Designing a minibinder for an MmcQ/YjbR family protein

The target is an MmcQ/YjbR family DNA-binding protein from Actinomycetes. Its site spans strands, loops and helices, and mixes aromatic side chains, including two adjacent tryptophans, with charged ones.

Target sequence: MTLTWQDVVTMATELPEVAESTWWRSPGLKVAGKGFARLRVEAEGGLALRCDLAEKHALLASGDPAFYTTPHYDGSPYILVDLDRVDEGRLRELLDAAWWLAAPAAARRRRERAADTA

Starting binder, 89 residues: SLEEKERRVKEIQKTEEYQEFKERMAREVRELLSKLSEEELMEFLKREYAKFLAKRLGIEDVEALKKKVNVGNFGFYDFLDDVDELAQQ

Co-folded model of the target and the binder:
Amino acid sequence: MTLTWQDVVTMATELPEVAESTWWRSPGLKVAGKGFARLRVEAEGGLALRCDLAEKHALLASGDPAFYTTPHYDGSPYILVDLDRVDEGRLRELLDAAWWLAAPAAARRRRERAADTA
Amino acid sequence: SLEEKERRVKEIQKTEEYQEFKERMAREVRELLSKLSEEELMEFLKREYAKFLAKRLGIEDVEALKKKVNVGNFGFYDFLDDVDELAQQ
């Protein structure tokens, strides 16, 4: 169940308007210029992922070892994800949620309109 | 109130003063990228952003504000995105 950054990029680029870009010297993902995922070099493959604060709390309380935080990230709208432990299906769901949280309103509306015509 | 402070931050982010601040921070970041760890750089940016906001919000306790910018809707992550983009230009 080991996922790589390339796996994350592949999953995320299935979402509209996502681009891989450097974000603070680390590999990152942005939607319409807004960052929502970043590979933490110091965490040896740990993923920082934009996350609703209530969901972050629930993930940390769940006992699933794939989800963690650090003092630096405590209280932030980011959950840390261990790519060696996270379920792929769960990660896809979290990437989709992170997209919605970070996307500008116009990008959200474009995605919603595209879904309505599909 | 917290909501009023969040509203005032959005107004501050529309000013020319804020644009100049972001550009200055981008120049600082370019100088610091080879010298600081990621965590040190984020702490520097958090401190500078809190100082910038405290002056304009009339807040005396910059350290207390610094701790809050991480958890509140104080625009810190929008600031980080903008500075990162500017620093890469």
């Amino acid at each position: 169940m080991t996922l790589t950054w390339q796996d994350v990029v592949t999953m995320a680029t299935e979402l509209p308007e996502v681009a891989e870009s450097t974000w603070w010297r680390s590999p990152g993902l942005k939607v319409a210029g807004k960052g929502f995922a970043r590979l933490r070099v110091e965490a040896e493959g740990g993923l920082a992922l934009r996350c609703d604060l209530a969901e972050k709390h629930a993930l940390l309380a769940s006992g699933d070892p794939a989800f963690y935080t650090t003092p630096h990230y405590d209280g932030s709208p980011y959950i840390l994800v261990d790519l060696d432990r996270v379920d792929e299906g769960r990660l896809r769901e979290l990437l989709d949620a992170a997209w919605w949280l970070a996307a500008p309103a116009a990008a959200r509306r474009r995605r919603e309109r595209a879904a309505d015509t599909a | 109130s917290l909501e009023e402070k969040e509203r005032r931050v959005k107004e501050i982010q529309k000013t020319e003063e804020y644009q100049e601040f972001k550009e200055r921070m981008a120049r600082e970041v370019r100088e610091l990228l080879s010298k600081l760890s990621e965590e040190e750089l984020m702490e520097f940016l958090k401190r500078e952003y809190a100082k910038f906001l405290a002056k304009r919000l009339g807040i005396e306790d910059v350290e207390a504000l610094k701790k809050k910018v991480n958890v509140g809707n104080f625009g810190f992550y929008d600031f980080l995105d903008d500075v990162d983009e500017l620093a890469q230009q």

All structures and outcomes here are computed, not measured. Every replacement is in the binder, and each design is built from and compared with the best design so far, initially the starting binder.

True or false: D81→V is predicted to favor binding.

Result: False; it is predicted to disfavor binding and is dropped. In helix 5, binder D81 hydrogen-bonds to target W23. A valine side chain cannot make that bond, but the new complex is too uncertain to confirm this explanation.

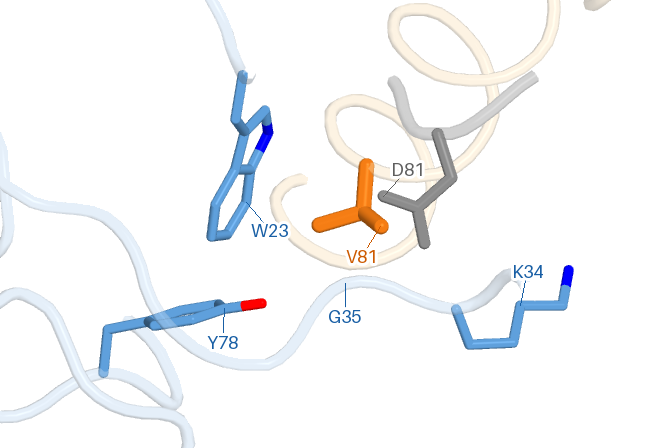
D81→V, with the old side chain gray, the new one orange, and target W23, K34, G35 and Y78 blue. These views use one predicted model apiece and draw its polar contacts as dashes; the text counts only contacts that most of the models share.

Does M42→E make the binder stick better in the prediction?

Result: Yes, predicted binding improves greatly, making this the best design so far. The methionine in helix 3 rests against target W24 and H72. Glutamate hydrogen-bonds to both and forms a salt bridge with target R38, which suggests that an acid suits this spot. Binder E38 also gains contacts with target W24 and R25, while helix 5 gives up some with the tryptophans.

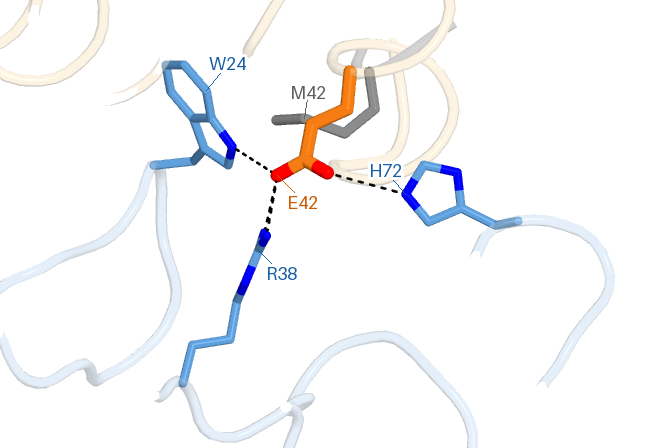
M42→E beside target W24, R38 and H72.

If we make E38→D, do we lose predicted affinity?

Result: Yes, predicted affinity falls, so the design is set aside. In helix 3, binder E38 lies against target R25 and hydrogen-bonds to the backbone of target R25 and S26. Aspartate keeps a bond to the S26 side chain but loses those contacts, perhaps because its reach is too short in this setting.

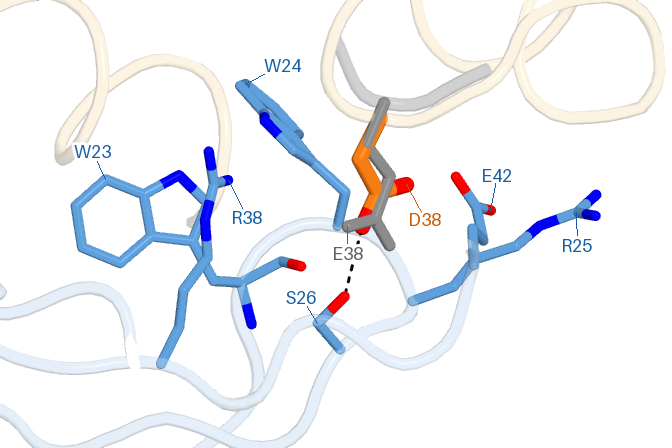
E38→D beside target W24, R25, S26 and E42.

How does D81→N affect the computed favorability of binding?

Result: It is essentially unaffected, and D81 stays. This aspartate now touches target K34 and hydrogen-bonds to the backbone of target G35, whereas asparagine bonds to the backbone of target G33. The salt bridge to target K30 passes from binder D84 to E85. These exchanges may roughly cancel.

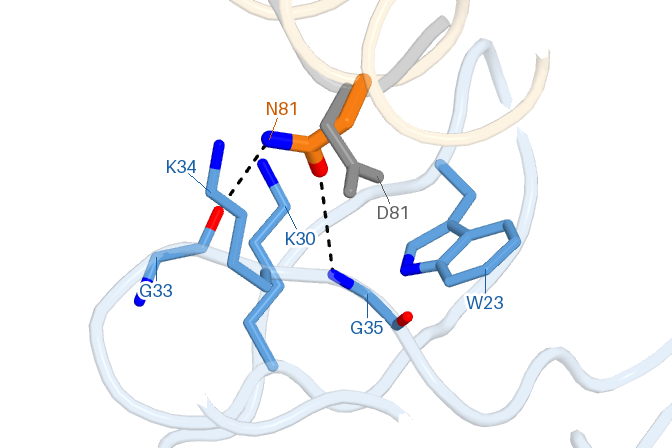
D81→N beside target K30, G33, K34 and G35.

Which direction does predicted binding move with D84→N?

Result: It stays about flat, and the replacement is not kept. In helix 5, asparagine loses the aspartate's salt bridge with target K30, retains its contacts with target W24 and adds a hydrogen bond to the backbone of target T22. The charge appears dispensable.

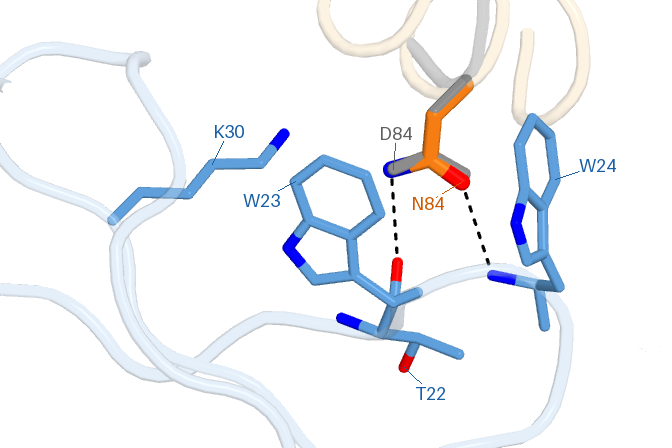
D84→N beside target T22, W23, W24 and K30.

Does predicted binding get worse or better with Y77→F and D84→M together?

Result: Much worse, most likely, and neither is kept. In helix 5, phenylalanine sits against target P77 and Y78 as tyrosine does. Methionine touches target W23 but loses the aspartate's backbone hydrogen bond to target W24 and its salt bridge with target K30. Binder L33, L36 and E38 also lose contacts with target R25. Losing the polar group at position 84 is a plausible cause, but neither replacement is tested alone.

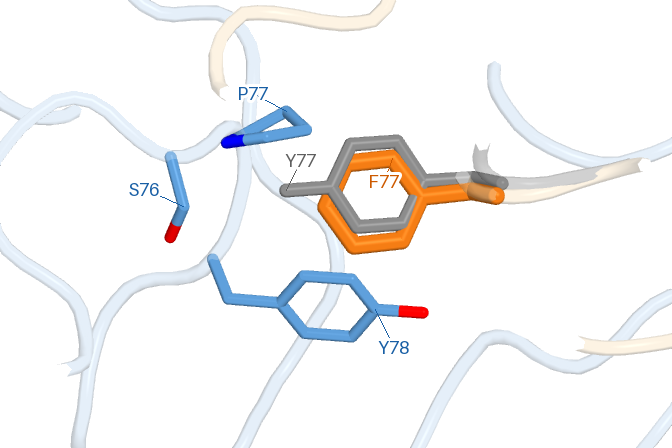
Y77→F beside target S76, P77 and Y78.

True or false: V29→M is expected to favor binding.

Result: False; predicted binding is far worse, and the design is dropped. Both side chains reach target W24 from helix 2, but with methionine, binder V83 loses touch with that tryptophan. Extra bulk may disturb how the helices fit around the ring.

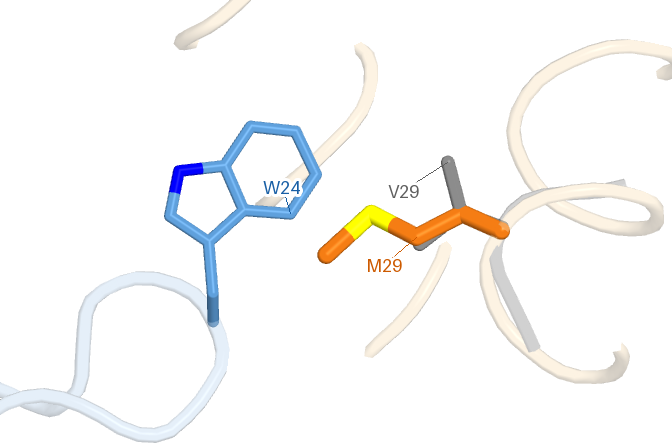
V29→M beside target W24.

Is D78→L expected to make the binder stick better?

Result: No, predicted binding becomes much worse, so D78 stays. This helix 5 aspartate forms a salt bridge with target K34, which leucine only grazes. A hydrocarbon side chain cannot pair with the lysine's positive charge, which probably accounts for the loss.

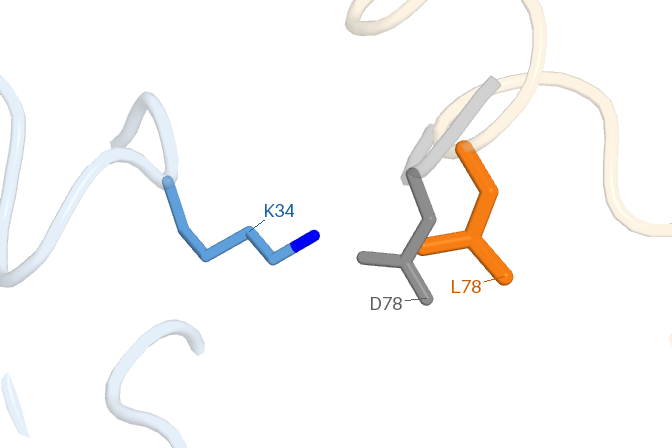
D78→L beside target K34.

If we make L33→Q and L36→M, do we lose modelled affinity?

Result: Yes, modelled affinity falls, and both leucines stay. Binder positions 33, in helix 2, and 36, in the following loop, still hydrogen-bond to target R25 through their backbones. However, glutamine lacks the leucine's packing against target W24 and R25, and binder E42 also loses hold of W24. Poorer enclosure of the tryptophan may be responsible, though the two replacements cannot be judged separately.

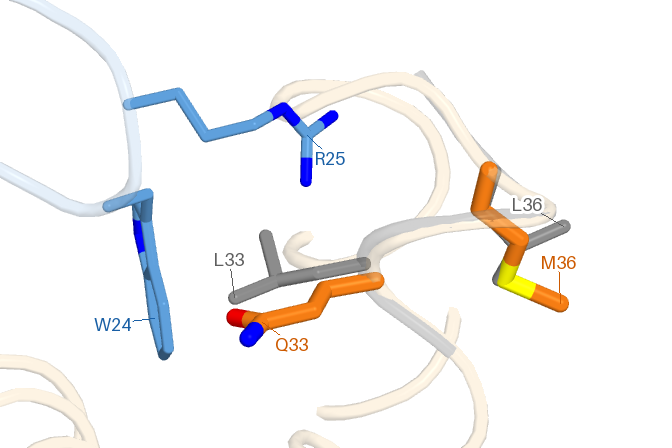
L33→Q and L36→M beside target W24 and R25.

How is the computed favorability of binding affected by S37→E?

Result: It goes down, and S37 stays. This loop serine only brushes target R25 and E42. Glutamate puts a negative charge near target E42, so repulsion is a likely cause. Farther away, binder D84 loses its salt bridge with target K30, and binder Q88 its hydrogen bond to target T22.

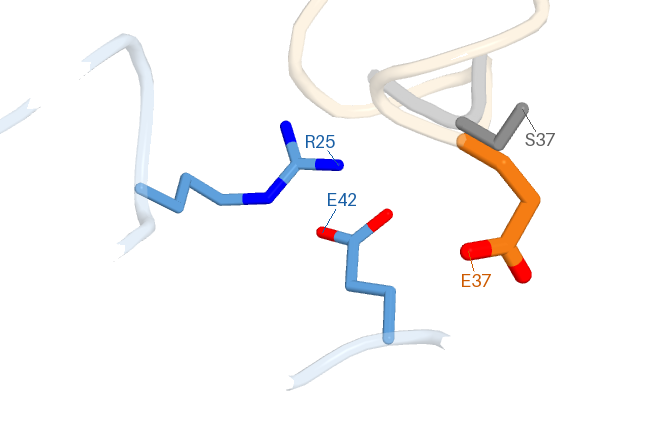
S37→E beside target R25 and E42.

Which direction does predicted binding move with V29→A and E38→D together?

Result: Upward, and the pair becomes the best design so far. Alanine still touches target W24. This time the aspartate keeps the backbone hydrogen bonds to target R25 and S26 and adds a salt bridge with R25. Binder E39 gains contact with target Y73, although binder E42 loses its hydrogen bonds to target W24 and H72. Since E38→D alone is unfavorable, alanine appears to make the difference, perhaps by leaving room for helix 3 to settle differently.

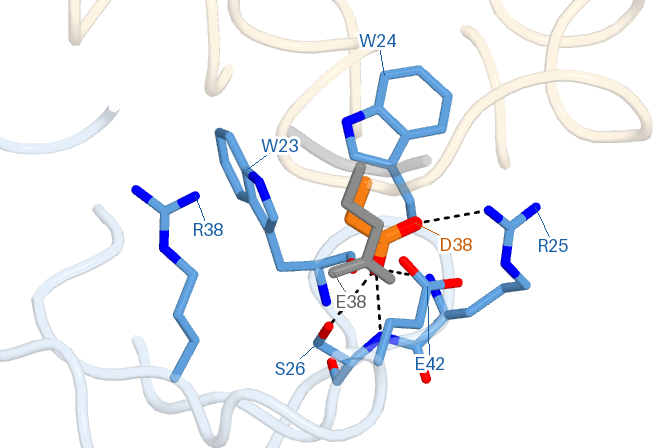
E38→D beside target W24, R25, S26 and E42.

Is binding expected to get worse or better with V71→A?

Result: Better, most likely, giving a new best design so far. The valine in helix 4 rests against target L53, while alanine only skims target L53, G75 and P77. A smaller side chain may fit more easily, but the contacts do not explain the gain.

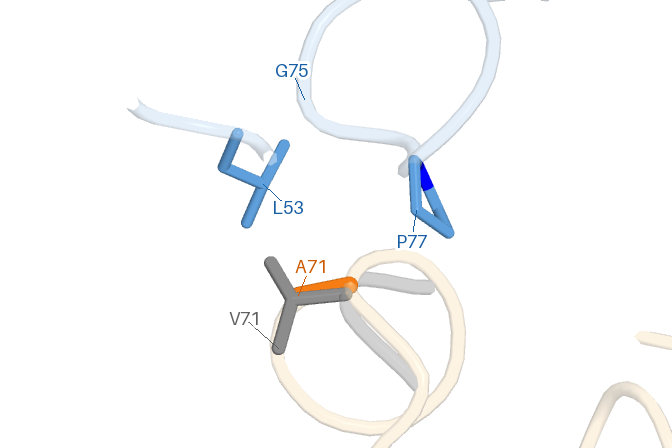
V71→A beside target L53, G75 and P77.

True or false: S37→N is predicted to favor binding.

Result: False; predicted binding is about the same, and serine stays. Asparagine makes fuller contact with target E42 but carries no charge. That fits the inference that charge is the problem with glutamate in this loop.

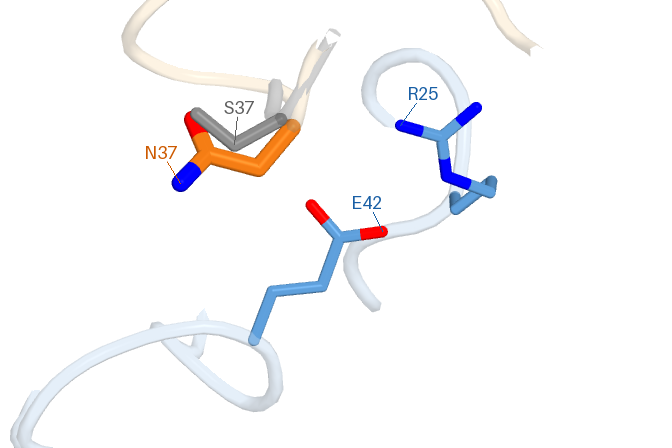
S37→N beside target R25 and E42.

Does E39→M give the binder a better predicted grip on the target?

Result: No, predicted binding is far worse, so E39 stays. From helix 3, this glutamate forms a salt bridge with target R40, hydrogen-bonds to target Y73 and lies against target H72 and Y73. Methionine keeps only the H72 contact, suggesting that similar length cannot substitute for the acidic group.

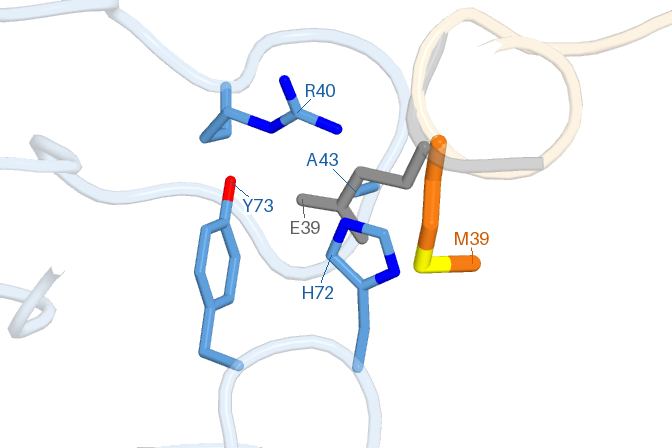
E39→M beside target R40, H72 and Y73.

If we make D84→N in the present best design, do we lose predicted affinity?

Result: No, predicted affinity is kept, but with no clear gain D84 stays. Both side chains lie against target W23 and W24, and asparagine adds hydrogen bonds to the backbone of target T22 and W24. Elsewhere, binder E42 gains bonds to the tryptophans while binder A87 loses touch with target W24. Added hydrogen bonds need not improve a design.

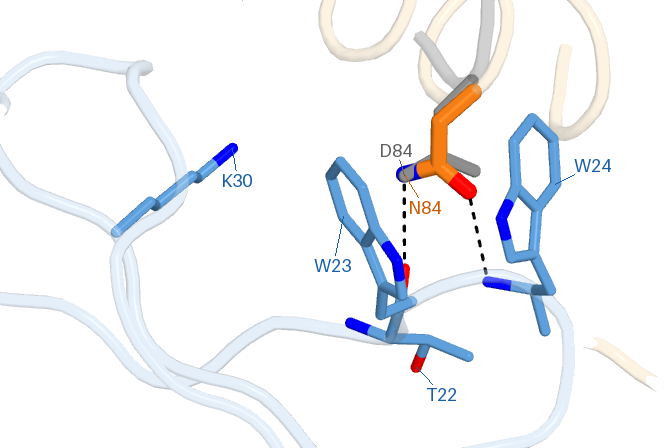
D84→N beside target T22, W23, W24 and K30.

What does E43→D do to the computed favorability of binding?

Result: It is essentially unaffected, and E43 stays. In helix 3, the shorter acid no longer lies against target H72 but still hydrogen-bonds to it, and the backbone of binder E39 gains a bond to the same histidine. Either length seems to serve.

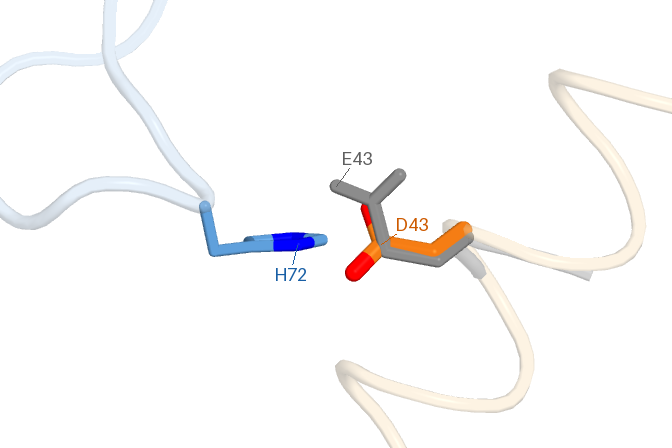
E43→D beside target H72.

The best design overall carries V29→A, E38→D, M42→E and V71→A. It is predicted to bind far better than the starting binder, and its interface is modelled with confidence.

Final sequence: SLEEKERRVKEIQKTEEYQEFKERMAREARELLSKLSDEELEEFLKREYAKFLAKRLGIEDVEALKKKVNAGNFGFYDFLDDVDELAQQ

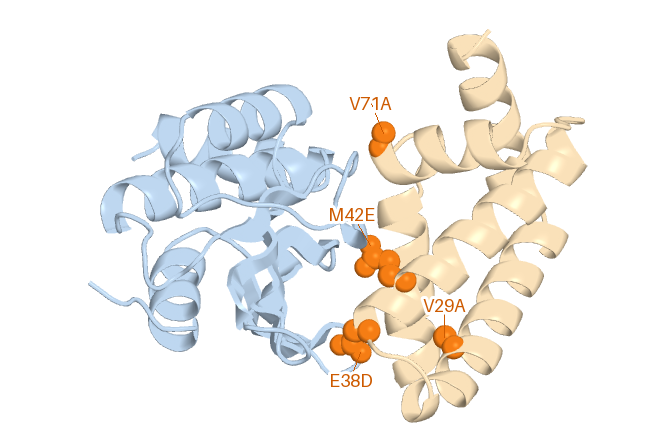
The final complex, with the target pale blue, the binder pale orange and side chains that differ from the start as orange spheres.

The predictions favor a binder that surrounds target W24 with nonpolar side chains and meets the nearby positive charges with acids. Binder A29, L33, L41, V83 and A87 enclose the tryptophan, with a small residue preferred at 29. In helix 3, binder D38, E39 and E42 pair with target R25, R40 and R38 respectively, though D38 is favored only alongside A29. In helix 5, binder D78 pairs with target K34, and binder Y77 lies against target P77 and Y78. Alanine is preferred to valine at binder position 71.

The predictions tolerate asparagine at binder positions 37, 81 and 84, and either acid at 43. They disfavor methionine at 29, a negative charge at 37, and nonpolar replacements for the acids at 39, 78 and 81. They also disfavor L33→Q with L36→M, and Y77→F with D84→M, though these are judged only as pairs.